Designing an antibody Fv against ribosomal protein bS6

The target is small ribosomal subunit protein bS6 from Bacillota: MNKYELALVVSAKIEDDARTATVEKAKEYITRAGGTVTEVEDWGKKKLAYEVQKMSEAYYYFIQFDAEPTVPAEVEQDVRIMDNVLRFLVVRKDEK

The starting Fv, with its heavy and light chains each numbered sequentially: VH: QVQLVQSGAEVKKPGSSVKVSCKASGYTFTKYHINWVRQAPGQGLEYLGIIGPHIGVTNYNEKFKGRVTITADKSTSTAYMELSSLRSEDTAVYYCARQVYEGPGSPSSLGVWGQGTMVTVSS VL: DVVMTQSPLSLPVTLGQPASISCRSSQSLVSINGNDLLYWFQQRPGQSPRRLIYQVSNRDSGVPDRFSGSGSGTDFTLKISRVEAEDVGVYYCMQGLQVNRTFGQGTKLEIK

Computed backbone of the complex, before any changes:
């Protein structure tokens, strides 16, 4: 059982409800793959370093989860095809 | 062992800028957020902001109204905090601190601290 | 911003006697997992802060068991069962619920 973080960058061009649903769907992908969501950090709307899909701003979330080593790959496959996710990254956290 | 080593003390004039470094070792730099906290002489702790080094996104205490810039250099495992338009009330010890994860449901914070950097602003 | 309020701000204590520090938050610190994200730090004279307690009541490694934390929601307490000379310093509570962390004003513990 390892500790992971999903950094999720969500379009600023969708409404609050759709953005919340996007985050909830990402959490669902984690739990369906056998992970356990431990926290969701909402960092709010931020300017992008450069334009992504004609956007200069996006919402940043950091979803903490515990899972077996096979889970991150499954989560990445599902998150990659989400319409409103501009960028994502899964990072393994050290136990130290 | 996990360490955060900060740059040395600085004496600055009002209106100038200061950039404090925080070099991380003993862990994978991009996996943990780095926080910055300051403490004026004889005063309490005041949070400045945070950076997630893996994608470079930041969040700042609005009190500083764009005077604070936090950056990270992945190639040197070093975080930086720059404070501009310095005033005498910015005289403080500046600390960097790393998250520590202590168990399920604990995206905890500030478990490992740097030694502090004294910044003195005087004319 | 979540406001953290400590009392007392100055706490003179006789060696060997108990000490108690209160921390109140302006809103609930309960996370999605039902844990209260409240932390205690100790700063000895001339040193960097050191985390003592995470998530209300969990002692960090190397923290003596005479330190204990309790509370929930908006009211939290740090207790030292028998104060020792090495406990002199300033104690801070901090909330970890919001990304913009906020601290209490600090409680200076001194030996009478």

Every structure and binding outcome here is a computed prediction, with no measured affinity behind it.

Step 1. What does light I32L, which moves a side-chain branch in CDR-L1, do to the starting design?

Prediction: It gives a poorer predicted binder. The isoleucine rests against target V40, whereas with leucine the Fv cannot be placed reliably on the target, leaving no new contacts to interpret. The starting design remains the parent sequence.

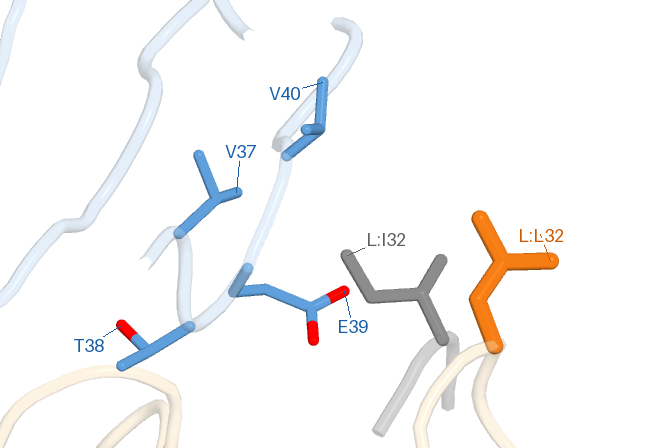
Light I32L overlaid on the earlier pose, with the old side chain gray, the new one orange and target V37, T38, E39 and V40 blue. These views use one predicted model apiece and draw its polar contacts as dashes; only those that persist from model to model count as bonds in the text.

Step 2. How does heavy G105A, adding a methyl group in CDR-H3, fare?

Prediction: This is a predicted loss. Glycine only grazes target T38, and the alanine variant has no dependable binding pose. So faint a contact explains little, though the loop may need glycine's backbone freedom. Glycine stays.

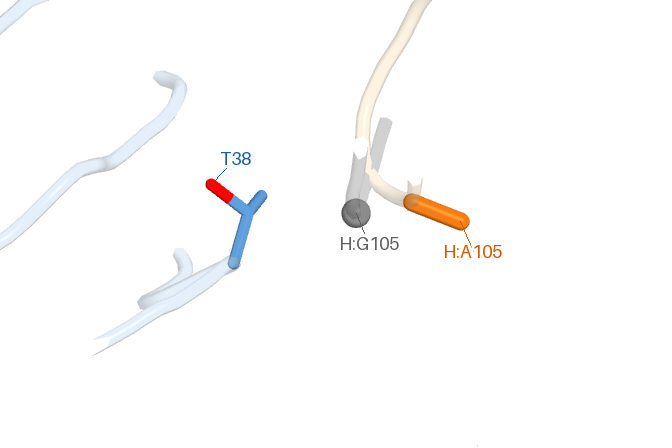
Heavy G105A beside target T38.

Step 3. What follows when heavy Y32D puts an acid in place of a ring in CDR-H1?

Prediction: The variant is inferior by the score and is set aside. Tyrosine lightly brushes target K93, D94 and E95. With aspartate the placement of the Fv becomes uncertain, so the contacts do not reveal the cause.

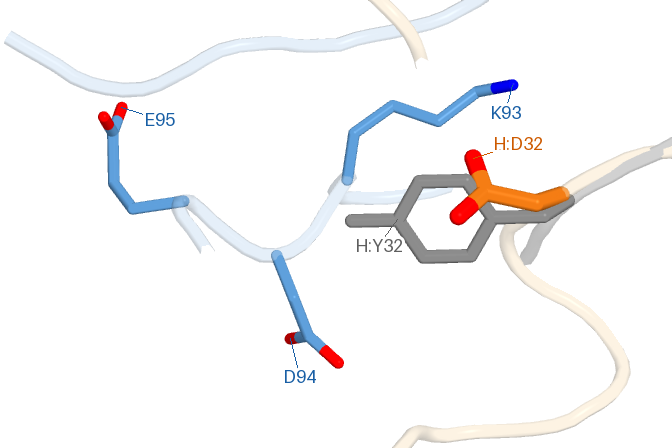
Heavy Y32D overlaid on the earlier pose, near target K93, D94 and E95.

Step 4. What happens when heavy G52N adds an amide side chain in CDR-H2?

Prediction: The modelled interface improves. Glycine scarcely reaches target W43, but asparagine lies against both W43 and F62, probably filling a space beside these rings. Heavy N59 also gains a hydrogen bond to target K46, while heavy H54 loses its hydrogen bond to target E5 and its packing with F62 and V91. Heavy G52N joins the parent sequence.

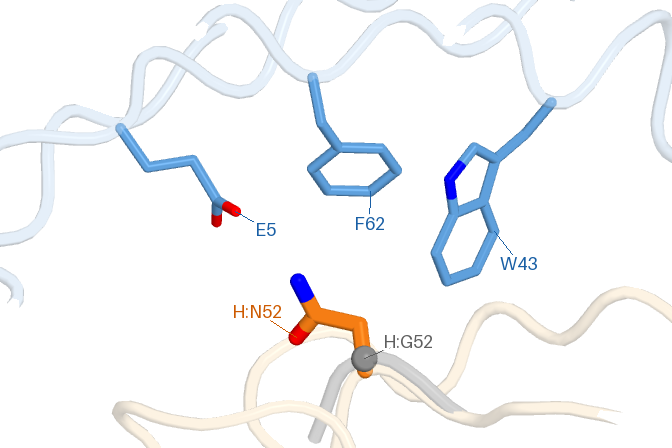
Heavy G52N with target E5, W43 and F62.

Step 5. How does heavy P107R, trading a rigid ring for a long cation in CDR-H3, compare?

Prediction: It is a poorer predicted binder than the parent sequence. Proline has a marginal contact with target E39. Arginine could in principle pair with that acid, yet it finds no stable partner, and heavy N59 stops packing against target W43. Proline is retained.

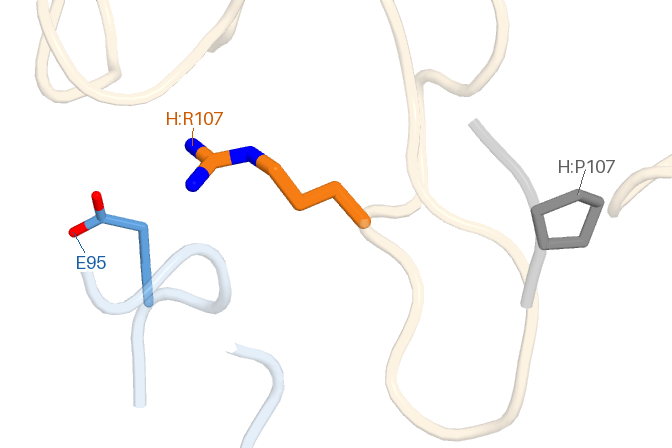
Heavy P107R near target E95, with the old binder overlaid on the new pose.

Step 6. What does one more carbon in CDR-H2, heavy V57L, bring?

Prediction: It brings a large predicted loss. Valine nestles among target W43, K46, Y60 and F62, while the leucine variant has no trustworthy pose. Both are hydrophobic, so the likely issue is shape, with the site suiting a short, branched side chain. Valine stays.

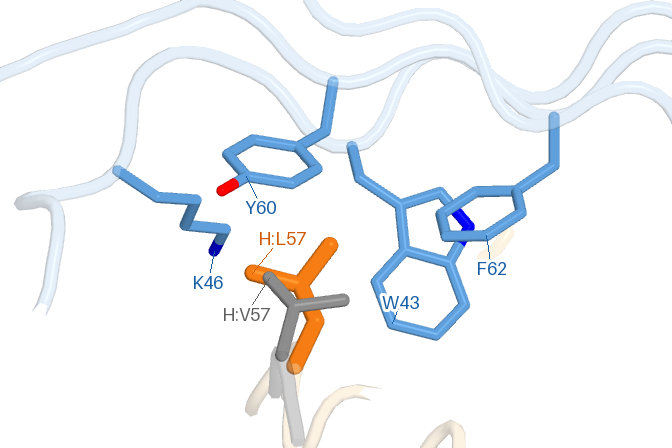
Heavy V57L among target W43, K46, Y60 and F62.

Step 7. What is the effect of placing a positive charge in CDR-H3 with heavy G105R?

Prediction: The modelled interface deteriorates. In this parent sequence the glycine backbone hydrogen-bonds to target D66. Arginine gives that up and only skims target K3 and T38, although heavy Q99 gains a hydrogen bond to target K93. Since alanine also scores lower, the loop seems to favor glycine, which is kept.

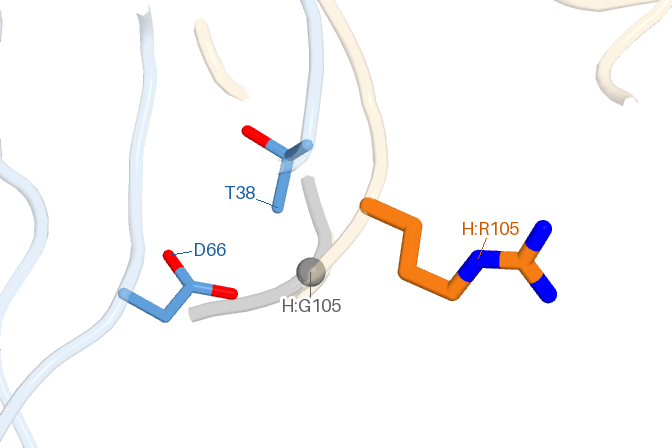
Heavy G105R with target T38 and D66.

Step 8. How does an aromatic ring in CDR-H2, heavy I55F, fare?

Prediction: This is a far better predicted binder. Isoleucine contacts target Y60 and F62. Phenylalanine leaves F62, keeps Y60 and reaches A7, V9, R87 and L89. Its broad face appears to cover a largely nonpolar patch on the target's strands, to which the hydrocarbon stem of R87 may contribute. The parent sequence now carries heavy G52N + I55F.

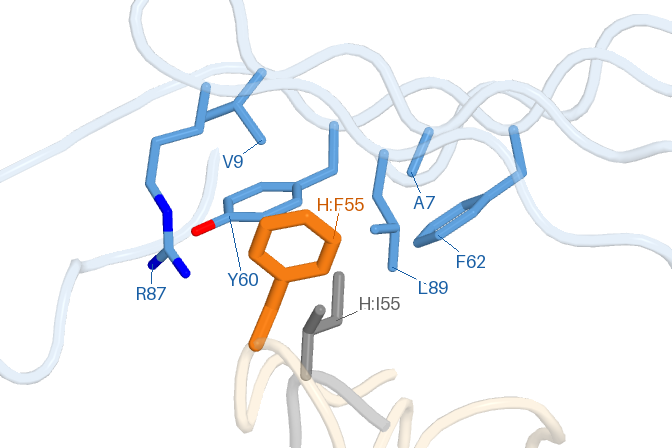
Heavy I55F with target A7, V9, Y60, F62, R87 and L89.

Step 9. What comes of trimming a CDR-H2 side chain with heavy V57A?

Prediction: The modelled interface deteriorates sharply. Valine touches target W43, K46 and Y60, while alanine keeps the two rings but loses K46. Together with the leucine result, this suggests a narrow size tolerance in both directions. Valine is retained.

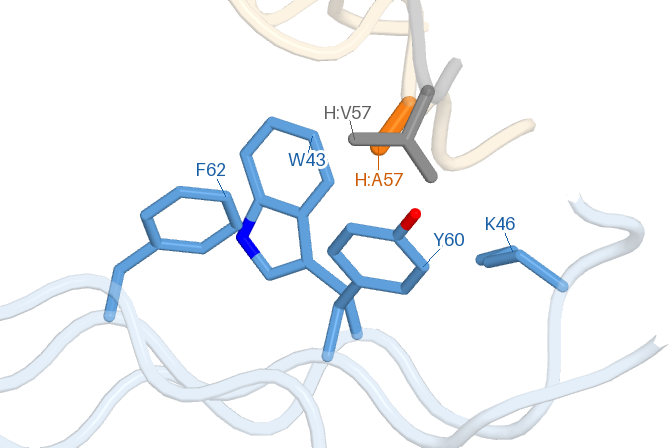
Heavy V57A with target W43, K46, Y60 and F62.

Step 10. What does light I32L in CDR-L1 do in the present parent sequence?

Prediction: It is again a predicted loss. Isoleucine now lies along target V37, T38 and E39, whereas leucine makes only glancing contact with V37 and V40. Heavy P104 also loses its packing against target D66. Branching close to the backbone seems to fit this strand, and isoleucine stays.

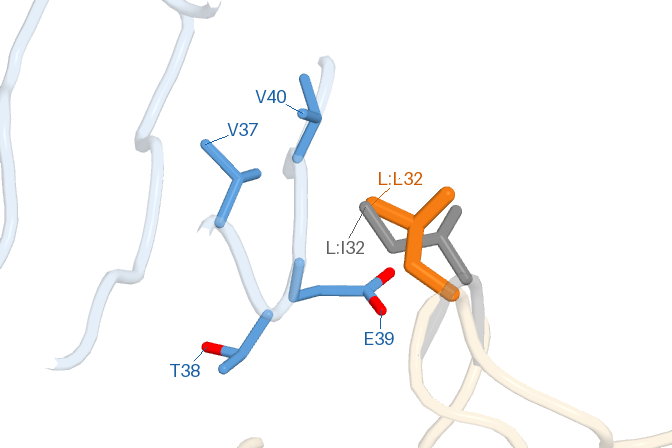
Light I32L along target V37, T38, E39 and V40.

Step 11. What if heavy N52L replaces the CDR-H2 amide with a hydrocarbon of similar size?

Prediction: The variant is far inferior by the score. Leucine keeps target F62 but loses W43. Heavy Y32 gains contacts with target V91, R92 and E95, while the heavy K31 backbone bond to target K93 and the heavy P104 contact with target D66 disappear. Bulk alone appears insufficient, so asparagine's flat shape or polarity may matter. The change is dropped.

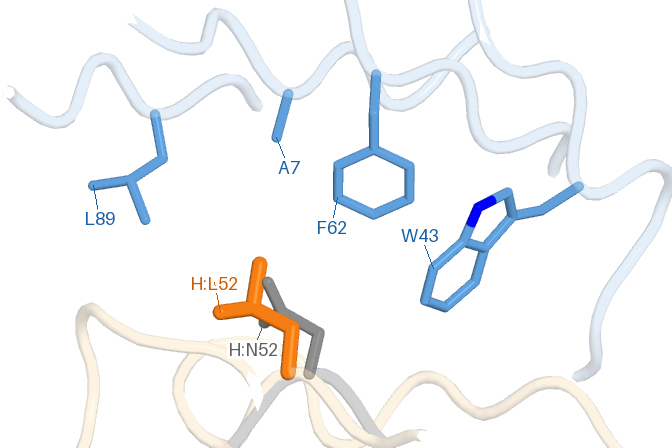
Heavy N52L with target A7, W43, F62 and L89.

Step 12. How does loosening the CDR-H3 backbone with heavy P104G turn out?

Prediction: Predicted binding is about the same. Proline's packing against target D66 gives way to a faint touch on K3. Meanwhile heavy Q99 hydrogen-bonds to target K93 and heavy P107 settles against target Q64, which may compensate. The parent sequence keeps proline.

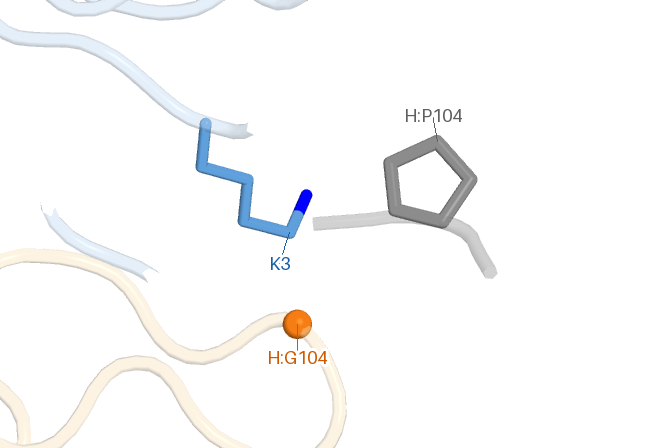
Heavy P104G near target K3, with the old binder overlaid on the new pose.

Step 13. What happens when heavy N52G restores the original CDR-H2 glycine?

Prediction: A large predicted loss follows. Packing against target W43 and F62 dwindles to a slight contact with W43. Heavy F55 loses target V9, and heavy K31 and N59 lose their hydrogen bonds to target K93 and K46, respectively. New contacts from heavy N59, Q99 and Y101 apparently cannot make up for this. Asparagine stays, and may help position the rest of its loop.

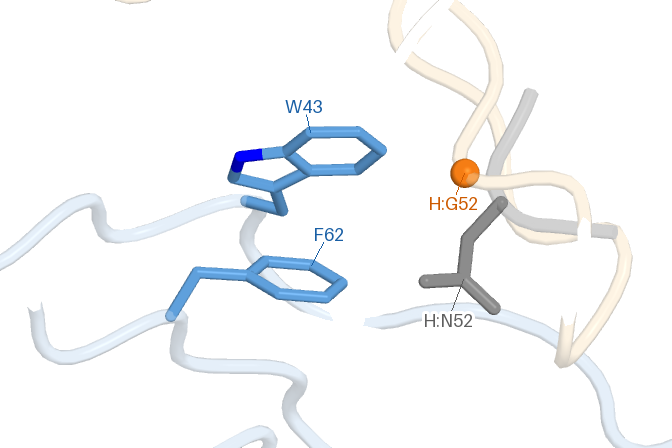
Heavy N52G beside target W43 and F62.

Step 14. What does a glutamate in CDR-H1, heavy Y32E, do?

Prediction: The two designs are roughly level by the score. Tyrosine leans on target K93 and hydrogen-bonds to the backbone of E95. Glutamate instead forms a salt bridge with K93, seemingly an even exchange, and is not adopted. Aspartate in step 3 belongs to a different parent sequence, so the two acids are not a clean test of length.

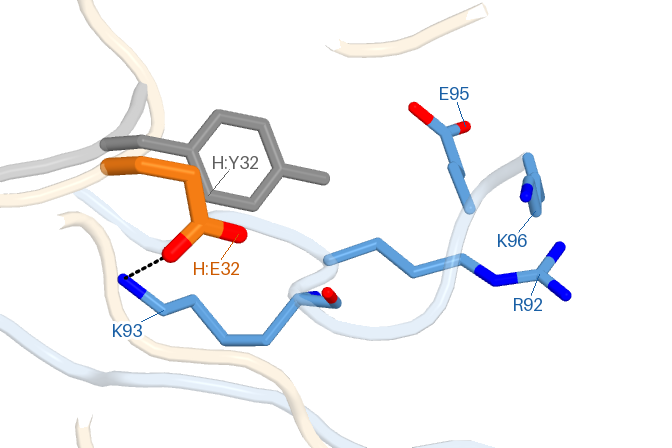
Heavy Y32E with target R92, K93, E95 and K96.

Step 15. How does heavy F55L, an aliphatic replacement for the CDR-H2 ring, compare?

Prediction: It is a much poorer predicted binder. Leucine contacts target F62 and R87 but gives up A7, V9, Y60 and L89. Heavy H33 loses its hydrogen bond to target E5, while the heavy S106 backbone gains one to target K3. Neither leucine nor isoleucine seems able to span the patch as phenylalanine does, and the ring is kept.

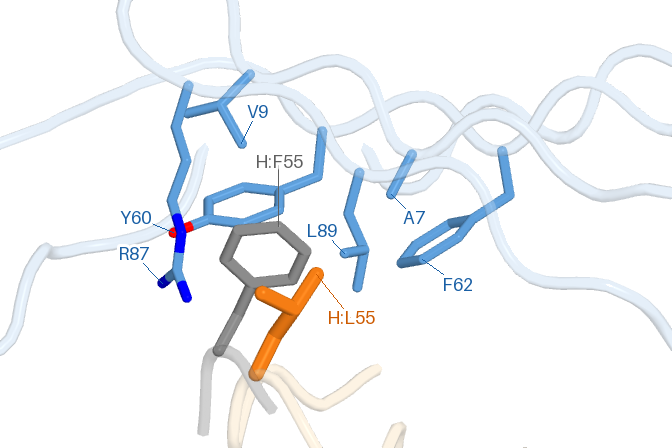
Heavy F55L with target A7, V9, Y60, F62, R87 and L89.

Step 16. What results from enlarging the CDR-H1 ring with heavy Y32W?

Prediction: There is no clear predicted gain or loss. Tryptophan still rests on target K93 but lacks tyrosine's bond to the E95 backbone. A salt bridge from heavy R98 to target E95 and a backbone hydrogen bond from heavy S106 to target K3 may offset that. The parent sequence is unchanged.

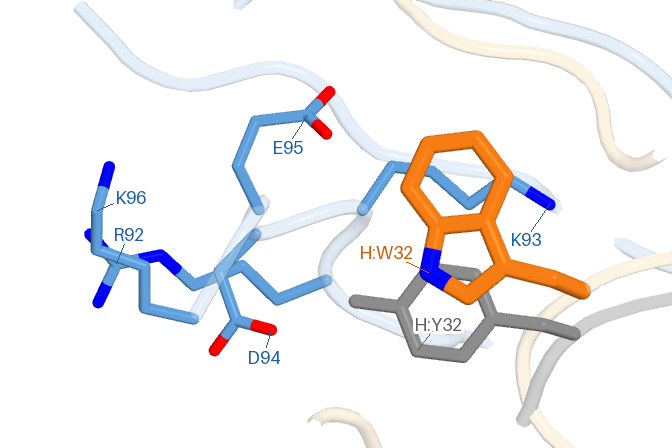
Heavy Y32W with target R92, K93, D94, E95 and K96.

Step 17. And what of removing that side chain with heavy Y32G?

Prediction: The design is inferior by the score. Glycine hardly reaches target K93 and loses the bond to E95, although heavy P107 gains contact with target Q64. Tyrosine, glutamate and tryptophan all engage K93, which suggests that this interaction is what the position contributes. Tyrosine stays.

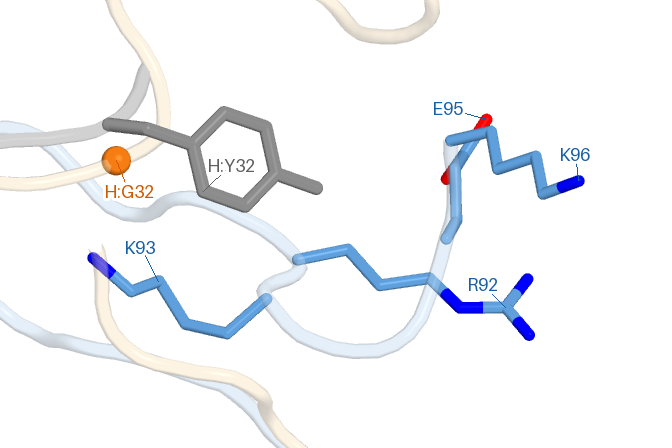
Heavy Y32G with target R92, K93, E95 and K96.

Step 18. What does light L37H, introducing a polar ring in CDR-L1, do?

Prediction: The modelled interface holds about even. Leucine only brushes target E39, while histidine packs against it and hydrogen-bonds to it, and light S31 adds another bond. Against that, heavy H33 loses its bond to target E5, and heavy P104 and light I32 lose packing with target D66 and T38, respectively. These shifts appear to cancel, and leucine is retained.

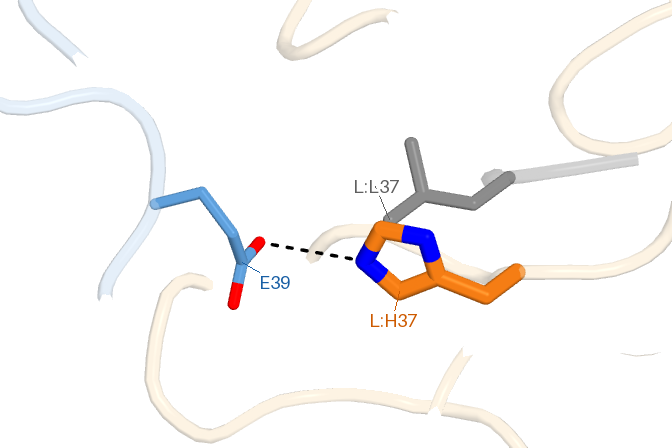
Light L37H beside target E39.

The best design overall carries heavy G52N + I55F and is a far better predicted binder than the start, with a confidently modelled interface: VH: QVQLVQSGAEVKKPGSSVKVSCKASGYTFTKYHINWVRQAPGQGLEYLGIINPHFGVTNYNEKFKGRVTITADKSTSTAYMELSSLRSEDTAVYYCARQVYEGPGSPSSLGVWGQGTMVTVSS VL: DVVMTQSPLSLPVTLGQPASISCRSSQSLVSINGNDLLYWFQQRPGQSPRRLIYQVSNRDSGVPDRFSGSGSGTDFTLKISRVEAEDVGVYYCMQGLQVNRTFGQGTKLEIK

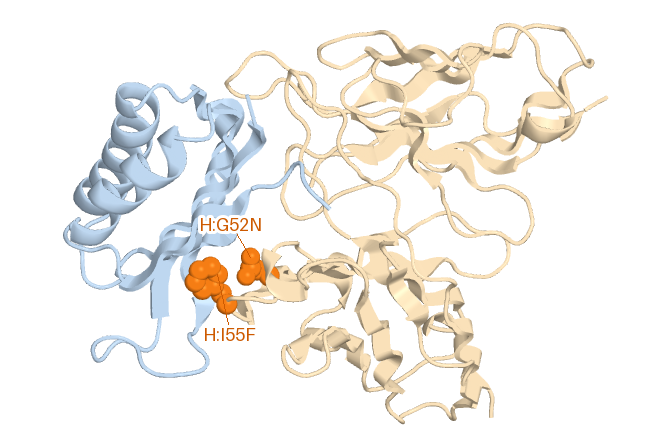
The final complex, with the target pale blue, the binder pale orange and the side chains from heavy G52N + I55F as orange spheres.

The predictions favor a binder whose CDR-H2 closely fits the exposed face of the target's strands. Heavy 55 does best with phenylalanine spanning target A7, V9, Y60, R87 and L89. Heavy 52 favors the compact amide of asparagine against target W43 and F62, and heavy 57 favors valine against target W43, K46 and Y60. Heavy H33, I50 and N59 and light V99 also surround target W43, although no change tests them.

Around this core, the predictions favor isoleucine at light 32 along target V37 to E39, with glycine at heavy 105 and proline at heavy 107. Heavy 32 is more permissive, accepting an aromatic ring or a glutamate that engages target K93. Glycine at heavy 104 and histidine at light 37 are tolerated without predicted gain, so a new hydrogen bond is worth weighing against what is lost elsewhere.

The changes most disfavored by the predictions are leucine at heavy 52, 55 or 57, glycine at heavy 52 and alanine at heavy 57. Arginine at heavy 105 or 107, alanine at heavy 105, glycine or aspartate at heavy 32 and leucine at light 32 also score lower where tried. On this target, predicted binding appears to depend on side-chain shape more than on hydrophobicity alone.